# Shaping a nanobody against Traf5

The target is Traf5, a signalling adaptor protein, from a percomorph fish; the sequence may cover just one domain.

Target sequence: SAAEALREHLGTLEEKMKRHSGLLDIHATQLRTHSEHLQELEATSNDGKLIWKIEDFRNKRESEVKGHPPCLSSVPFHTGPCGYKMASKVYLNGDGEGRGTHLSLYVVLMVGDFDALLPWPFRQTVALSVLDQSGAGNHQSLSFKPDLTSKSFQRPTDEKAGNVAVGFSCFIPLIKLEEPQNATYVKEDTMFVKVKVDMVGLEQLLE

Starting nanobody: DVQLQASGGGSVQAGGSLRLSCVASQNLLIFNSLGWYRQVPGSQRERVALITNDLTYYAGSVEGRFTISRDNAKNSIYLQMNNLKPEDSAVYYCRASGPTAYWGQGTQVTVSS

Modelled complex:
């Protein structure tokens, strides 16, 4: 009958709508994944220097006070095209000794594609900075030379987490980040972290 | 390698005072952070006082009673503890770090009622 044919046609259209809805979900997920990858590529570097822009600072710090997430991680960066792969971690409400009183700032050595060709343990001096946005050039900076006996600087084996993070649990007092008349380091709810790896003594394999 | 030697602990009546000392085997200027911690058996180690970046920090329970200080010429870190209470009884540890952390062996403080 005409009514049975119409019901069958409506059933077919409903199946098409369900399939298209599923494809839209898949494409939305793919677009989100690709957008995240593009942001990582735009933010990363291959020259041993990273400038990490941290926006929405107040909300992110409030989330860390509540404990989720416990810290923020940068995109990975490299000390050269075939160099060490590294990332930075920041605790906006502090970690360990600095919990609740200081910002904590670390680097992590990550498993890199060229690790077999690089010297181990990692021995390059690392400088970490929170940048002064007032124009006065008074960046908060601390540096360290690796302790060659520390597992933090051995060739990493954990492909997800990398090595144990290393750096400064008491990098800068939180009071210096929160003072209204001294909005030097957090300006327009944004803070900049810089990591610089000293390249002295490291040979470039592409030369 | 860095070694820290803590001393100055002992027994004292409530309301009394003690001064803890910690001598480092190297120049204190190589450290980012200097502090004192305490631990009662069965509890986690608690931060008592900290010096970092020209500022001092104290646990709420000791603020106004304890003073942390340093003497760079003597490679020494001090904790002046005044108006001591029985709840201040613990093993006290000094700590120096940046980025590697070093701990003293601890010194016992016991405060009697």
């Amino acid at each position: 009958s005409a009514a049975e044919a119409l019901r069958e046609h409506l059933g077919t259209l409903e199946e098409k709508m369900k399939r298209h809805s599923g494809l839209l979900d898949i494409h939305a997920t793919q677009l989100r994944t690709h957008s995240e990858h593009l942001q990582e590529l735009e933010a990363t570097s291959n020259d041993g220097k990273l400038i990490w822009k941290i926006e929405d600072f107040r909300n992110k710090r409030e989330s860390e006070v509540k404990g989720h997430p416990p810290c923020l991680s940068s995109v990975p960066f490299h000390t050269g095209p075939c160099g060490y792969k590294m990332a930075s971690k920041v605790y906006l409400n502090g970690d360990g000794e600095g919990r609740g009183t200081h910002l904590s700032l670390y680097v992590v050595l990550m498993v890199g594609d060229f690790d077999a060709l690089l010297p181990w343990p990692f021995r390059q001096t690392v400088a970490l900075s929170v940048l002064d946005q007032s124009g006065a050039g008074n960046h908060q900076s601390l540096s360290f030379k690796p302790d060659l006996t520390s597992k933090s600087f051995q060739r990493p084996t954990d492909e997800k987490a990398g090595n144990v993070a290393v750096g400064f649990s008491c990098f800068i007092p939180l009071i210096k980040l929160e003072e209204p008349q001294n909005a030097t380091y957090v300006k327009e709810d944004t803070m900049f972290v810089k990591v610089k790896v000293d390249m002295v003594g490291l040979e470039q394999l592409l030369e | 390698d860095v070694q820290l030697q803590a001393s100055g602990g002992g027994s004292v009546q409530a309301g009394g005072s003690l001064r803890l000392s910690c001598v480092a085997s190297q120049n204190l200027l190589i450290f980012n952070s200097l502090g004192w911690y305490r631990q009662v058996p069965g509890s986690q180690r608690e931060r008592v006082a900290l010096i970092t970046n020209d500022l001092t920090y104290y646990a709420g329970s000791v603020e106004g009673r304890f003073t942390i200080s340093r003497d760079n010429a003597k490679n020494s870190i001090y904790l002046q503890m005044n108006n001591l209470k029985p709840e201040d009884s613990a093993v006290y540890y000094c700590r120096a770090s940046g980025p590697t952390a070093y701990w003293g062996q601890g010194t016992q403080v016991t405060v009697s009622s």

The target site includes strands bearing His102, Leu142, Phe144 and Pro173, and loops bearing Glu97, Thr101, Asp147, Phe168 and Cys170. Numbering is sequential along each chain, rather than by an antibody scheme, and every substitution is in the binder. All structures and outcomes here are computed, not measured.

## Variant 1

Is predicted binding up, down or flat with threonine in place of Asn32, lysine in place of Leu50, phenylalanine in place of Asn53 and histidine in place of Ser97?

Result: Down. Originally, Asn32 in CDR1 meets target Leu142 and Phe168, Asn53 in CDR2 hydrogen-bonds to target Phe171's backbone, and Leu50 and Ser97 contact target Glu97. The variant cannot be placed reliably, leaving the culprit unknown.

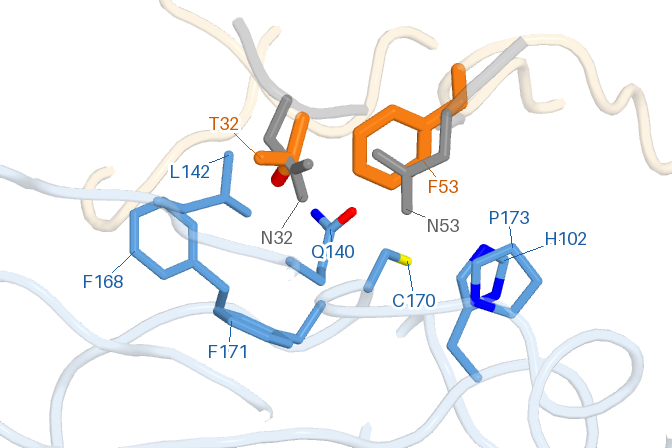
Phe53 and Thr32 near target Leu142, Phe168 and Phe171, with old side chains gray, new ones orange and target residues blue. Only one of the repeated predictions is pictured each time, with dashes for its possible hydrogen bonds; the description keeps to bonds found in a majority of the models.

## Variant 2

With valine in place of Asn32, how does predicted binding compare with the best design so far?

Result: Far behind. Valine seems suited to the hydrophobic target residues Leu142 and Phe168, but no dependable complex emerges, and contacts cannot explain the drop.

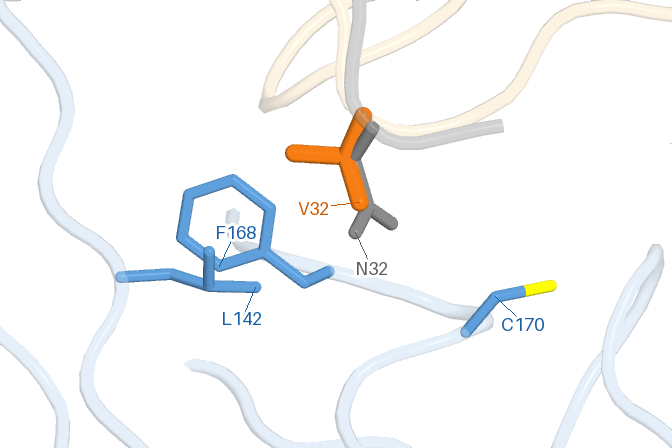
Valine in place of Asn32, near target Leu142 and Phe168.

## Variant 3

Is the binder predicted to improve with alanine in place of Pro99?

Result: It appears not; binding worsens. This CDR3 proline rests against target Phe144, Val166, Gly167 and Phe168. Alanine is smaller and more flexible, which may matter in this design, though its placement is uncertain.

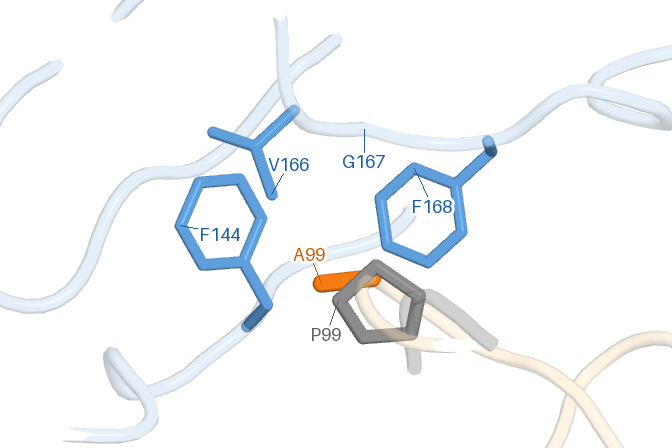
Alanine in place of Pro99, near target Phe144 and Phe168.

## Variant 4

Is aspartate in place of Ser97 predicted to be beneficial, detrimental or neutral?

Result: Detrimental. This CDR3 serine hydrogen-bonds to target Glu97. Aspartate could bring two negative charges together, although no trustworthy model confirms this.

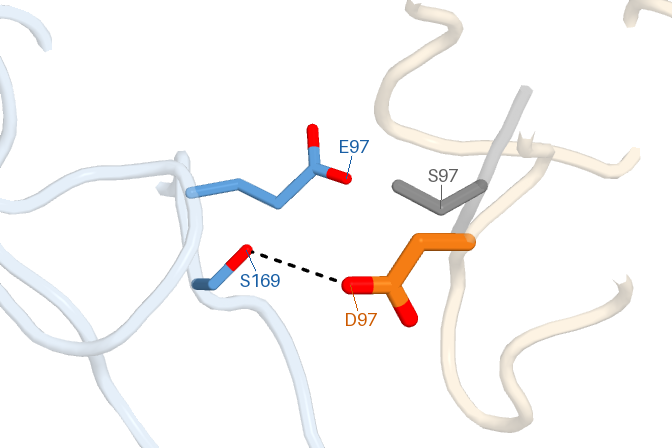
Aspartate in place of Ser97, near target Glu97 and Ser169.

## Variant 5

True or false: phenylalanine in place of Asn32, isoleucine in place of Leu50 and serine in place of Pro99 weaken predicted binding?

Result: True, greatly. Two of these alter the residues facing target Phe168, and the third a contact with target Glu97. With the binding arrangement unresolved, their effects cannot be separated.

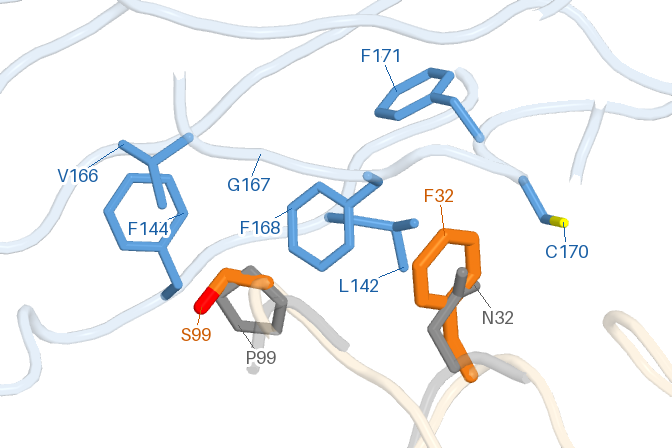
Phe32 and Ser99, laid onto the earlier design's pose, near target Leu142, Phe144 and Phe168.

## Variant 6

Does predicted binding go up, go down or stay flat with phenylalanine in place of Tyr57?

Result: Up. The CDR2 ring keeps target His102 and now reaches Pro173, perhaps fitting better without its hydroxyl. Binder Tyr37 gains contact with target Glu97, and Thr52 hydrogen-bonds to His102, while Thr52 and Asn53 lose bonds to the target backbone. Phe57 is carried forward.

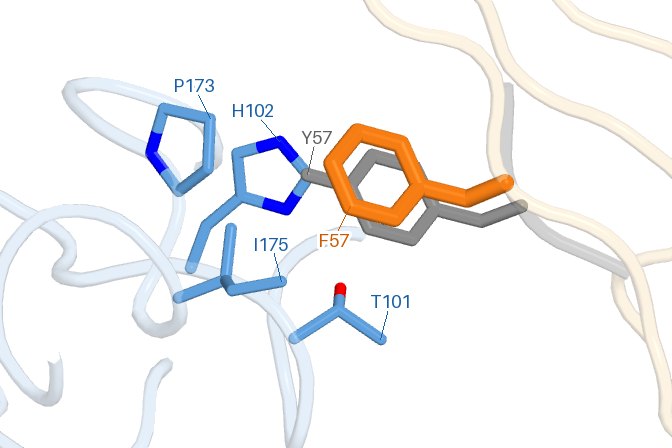
Phenylalanine in place of Tyr57, near target His102 and Pro173.

## Variant 7

How does predicted binding stack up with tyrosine in place of Asn32, phenylalanine in place of Leu50, leucine in place of Phe57 and leucine in place of Arg95?

Result: Far behind the best design so far. The variant gives up the new ring at 57, Arg95's contact with target Glu97 and Asn32, which now bonds to target Cys170's backbone. Any of these could matter, as it finds no convincing position.

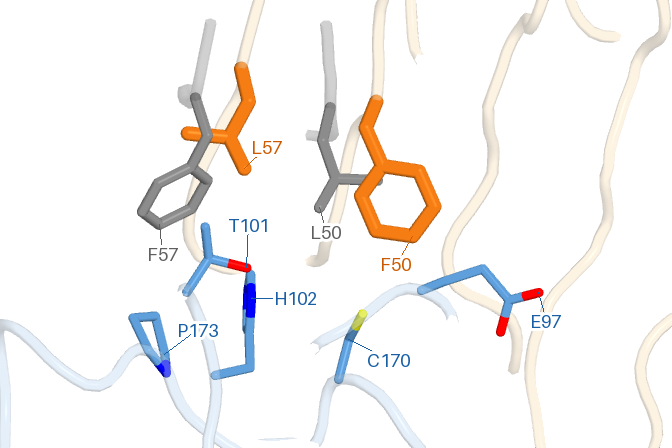
Leu57 and Phe50 near target Glu97, His102 and Pro173.

## Variant 8

Does aspartate in place of Leu50 improve the binder in the prediction?

Result: It appears not; binding worsens. This CDR2 leucine only grazes target His102 and Cys170. Aspartate hydrogen-bonds to His102 and other contacts appear, but binder Tyr37 loses target Glu97. Placing an acid near that glutamate may cost more than the bond repays.

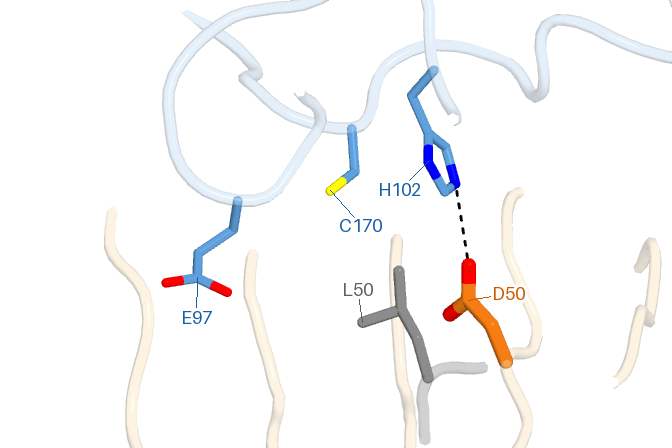
Aspartate in place of Leu50, near target Glu97, His102 and Cys170.

## Variant 9

Beneficial, detrimental or neutral: what is predicted for serine in place of Leu29, valine in place of Asn32, glycine in place of Asn53 and alanine in place of Pro99?

Result: Neutral. Position 29 has no lasting target contact, and glycine gives up only glancing ones. Val32 keeps target Leu142 and Phe168 but loses the backbone bond, while Ala99 keeps Phe144 and Phe168. Both hurt alone in the starting design, so their effects seem to depend on context. Nothing is carried forward.

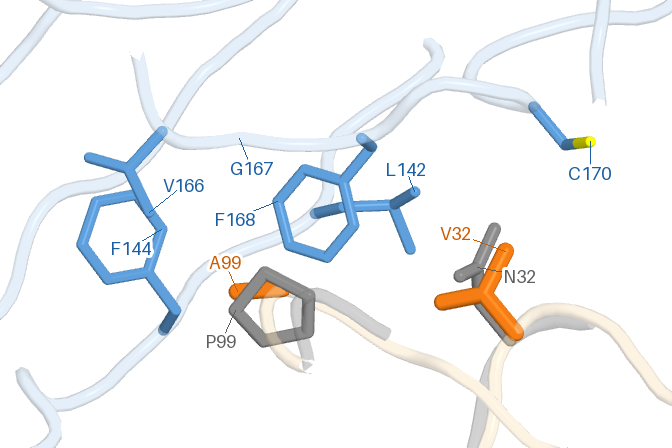
Ala99 and Val32 near target Leu142, Phe144 and Phe168.

## Variant 10

True or false: valine in place of Ser33 is predicted to bind less tightly than the best design so far?

Result: True, by a wide margin. This CDR1 serine brushes target Cys170 and originally hydrogen-bonded to target Glu97. Losing its hydroxyl may be the problem, though the modelled complex is too uncertain to tell.

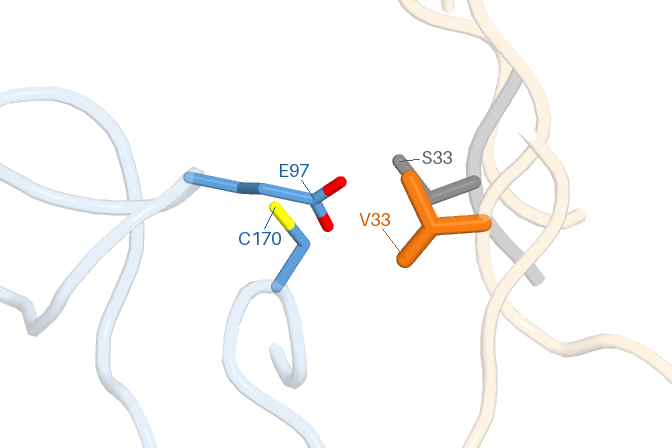
Valine in place of Ser33, near target Glu97 and Cys170.

## Variant 11

Up, down or flat: what is predicted binding with glycine in place of Asn53, serine in place of Gly98, alanine in place of Pro99 and glutamine in place of Thr100?

Result: Up. Threonine hardly reached target Asp147, whereas the longer glutamine lies against it and forms a hydrogen bond. Ser98 skims target Gly167 and Phe168, Ala99 retains Phe144 and Phe168, and Gly53 makes no persistent contact. The new bond plausibly helps, but is not tested alone. All four are kept.

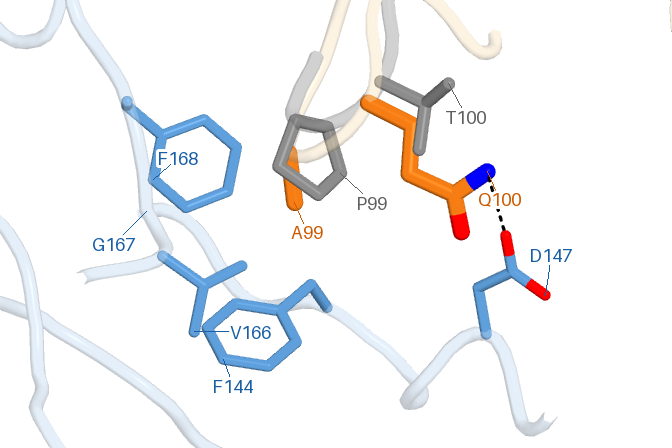
Ala99 and Gln100 near target Phe144, Asp147 and Phe168.

## Variant 12

Where does predicted binding stand with serine in place of Leu29, valine in place of Asn32 and tryptophan in place of Thr52?

Result: Ahead of the best design so far. Thr52 contacted only target His102. Tryptophan's broad ring system covers His102, Gln140, Cys170 through Pro173, and Lys176, and it hydrogen-bonds to Cys170's backbone. Val32 gives up its own bond there but adds target Phe168, while Ser29 stays off the interface. Tryptophan is the likeliest contributor, though not isolated here. All three are kept.

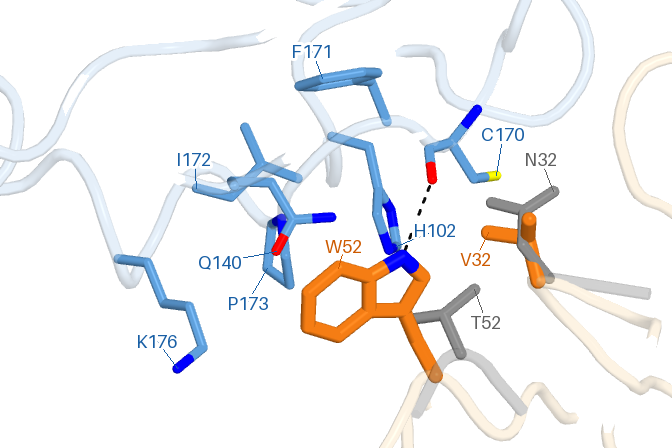
Trp52 and Val32 with target His102, Gln140, Cys170 and Pro173.

## Variant 13

Is the binder predicted to improve with alanine in place of Ser33, isoleucine in place of Leu50 and leucine in place of Phe57?

Result: It appears not; binding worsens sharply. The hydroxyl at 33 goes, as does the ring lying against target Thr101, His102 and Pro173. Without a reliable complex, no single substitution can be blamed.

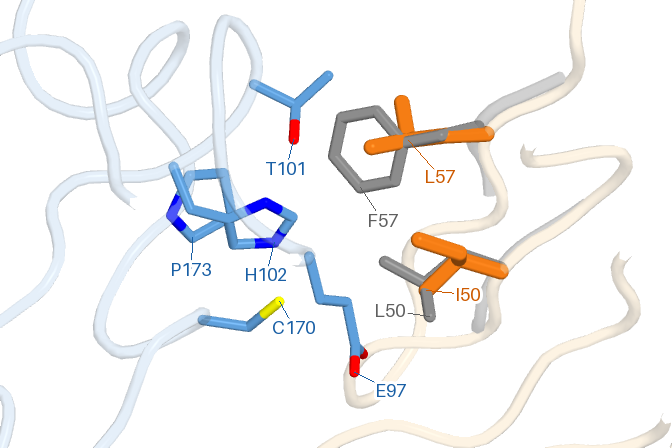
Leu57 and Ile50 near target Thr101, His102 and Pro173.

## Variant 14

Which predicted label fits threonine in place of Ser33: beneficial, detrimental or neutral?

Result: Beneficial. Serine only brushed target Cys170, while threonine sits against it and hydrogen-bonds to target Glu97. Similarly shaped valine fared badly in an earlier design, suggesting that the added methyl helps when the hydroxyl remains. Thr33 is carried forward.

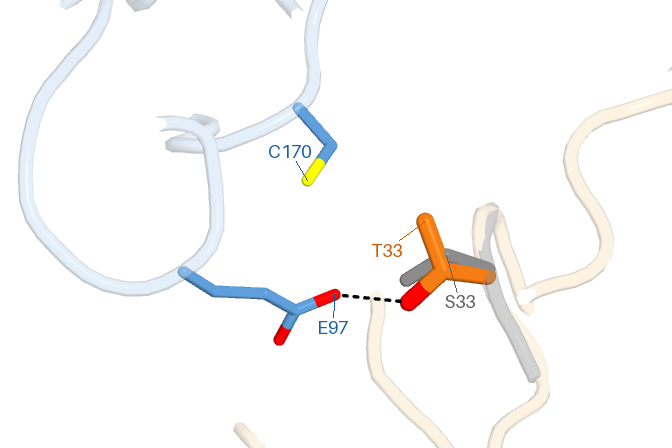
Threonine in place of Ser33, near target Glu97 and Cys170.

## Variant 15

True or false: leucine in place of Ser98 loosens predicted binding?

Result: True, markedly. Like serine, leucine merely skims target Gly167 and Phe168. Binder Thr33 and Leu55 gain contacts, but Val32 loses target Leu142 and Phe168, and Arg47 loses its packing against Thr101. The bulkier residue may shift the binder off the hydrophobic patch.

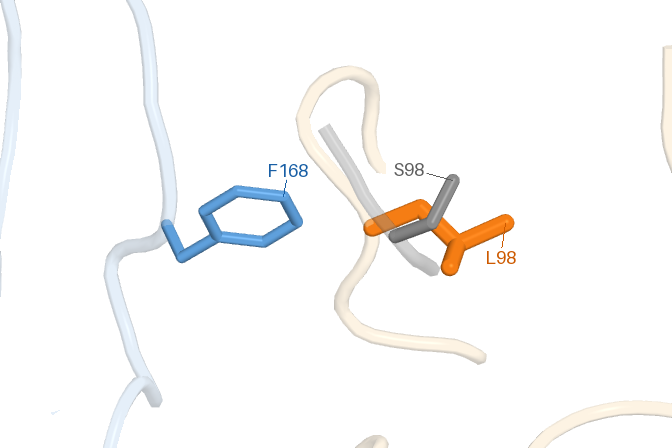
Leucine in place of Ser98, near target Phe168.

## Variant 16

Is predicted binding up, down or flat with asparagine in place of Ile30?

Result: Flat. Neither residue at this CDR1 position holds a contact with the target, which probably explains the indifference. Ile30 stays.

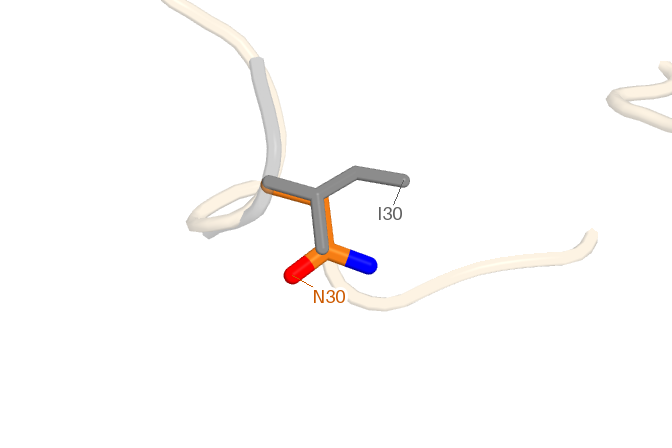
Asparagine in place of Ile30, with no target residue close enough to draw.

## Variant 17

With methionine in place of Trp52, how does predicted binding compare with the best design so far?

Result: Far behind, with no credible placement. Methionine is hydrophobic, but lacks tryptophan's flat surface and ring NH, so it probably cannot replace the spread of contacts from target His102 to Lys176.

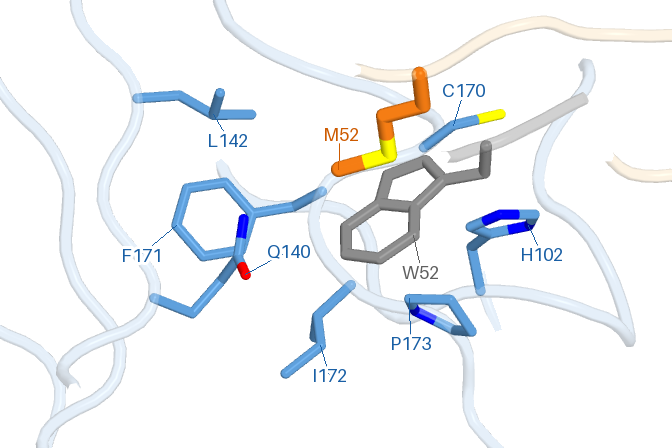
Methionine in place of Trp52, near target His102, Cys170 and Pro173.

## What does this target want?

Variant 14 is the best overall, with a confidently modelled interface and predicted binding far better than the starting design's.

Final nanobody: DVQLQASGGGSVQAGGSLRLSCVASQNLSIFVTLGWYRQVPGSQRERVALIWGDLTFYAGSVEGRFTISRDNAKNSIYLQMNNLKPEDSAVYYCRASSAQAYWGQGTQVTVSS

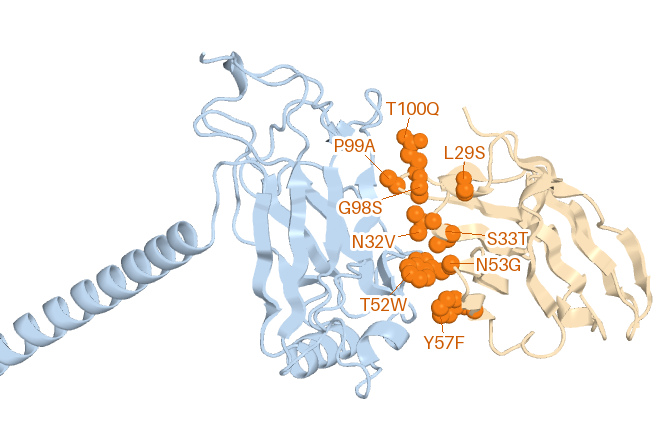
The final complex, with the target pale blue, the binder pale orange and side chains that differ from the start as orange spheres.

The predictions favor aromatic residues in CDR2: tryptophan at 52 across target His102 and the Cys170 to Pro173 stretch, and phenylalanine at 57, with Leu55 also meeting Pro173. Target Glu97 is served by polar partners: binder Thr33, framework Tyr37 and Arg47, and a salt bridge from Arg95. Compact Val32 and Ala99 cover target Leu142, Phe144 and Phe168, though both are tolerated only in later combinations. Gln100 supplies a hydrogen bond to target Asp147.

The predictions disfavor aspartate at binder positions 50 and 97, both near target Glu97, along with losing the hydroxyl at 33, bulky leucine at 98 and methionine at 52.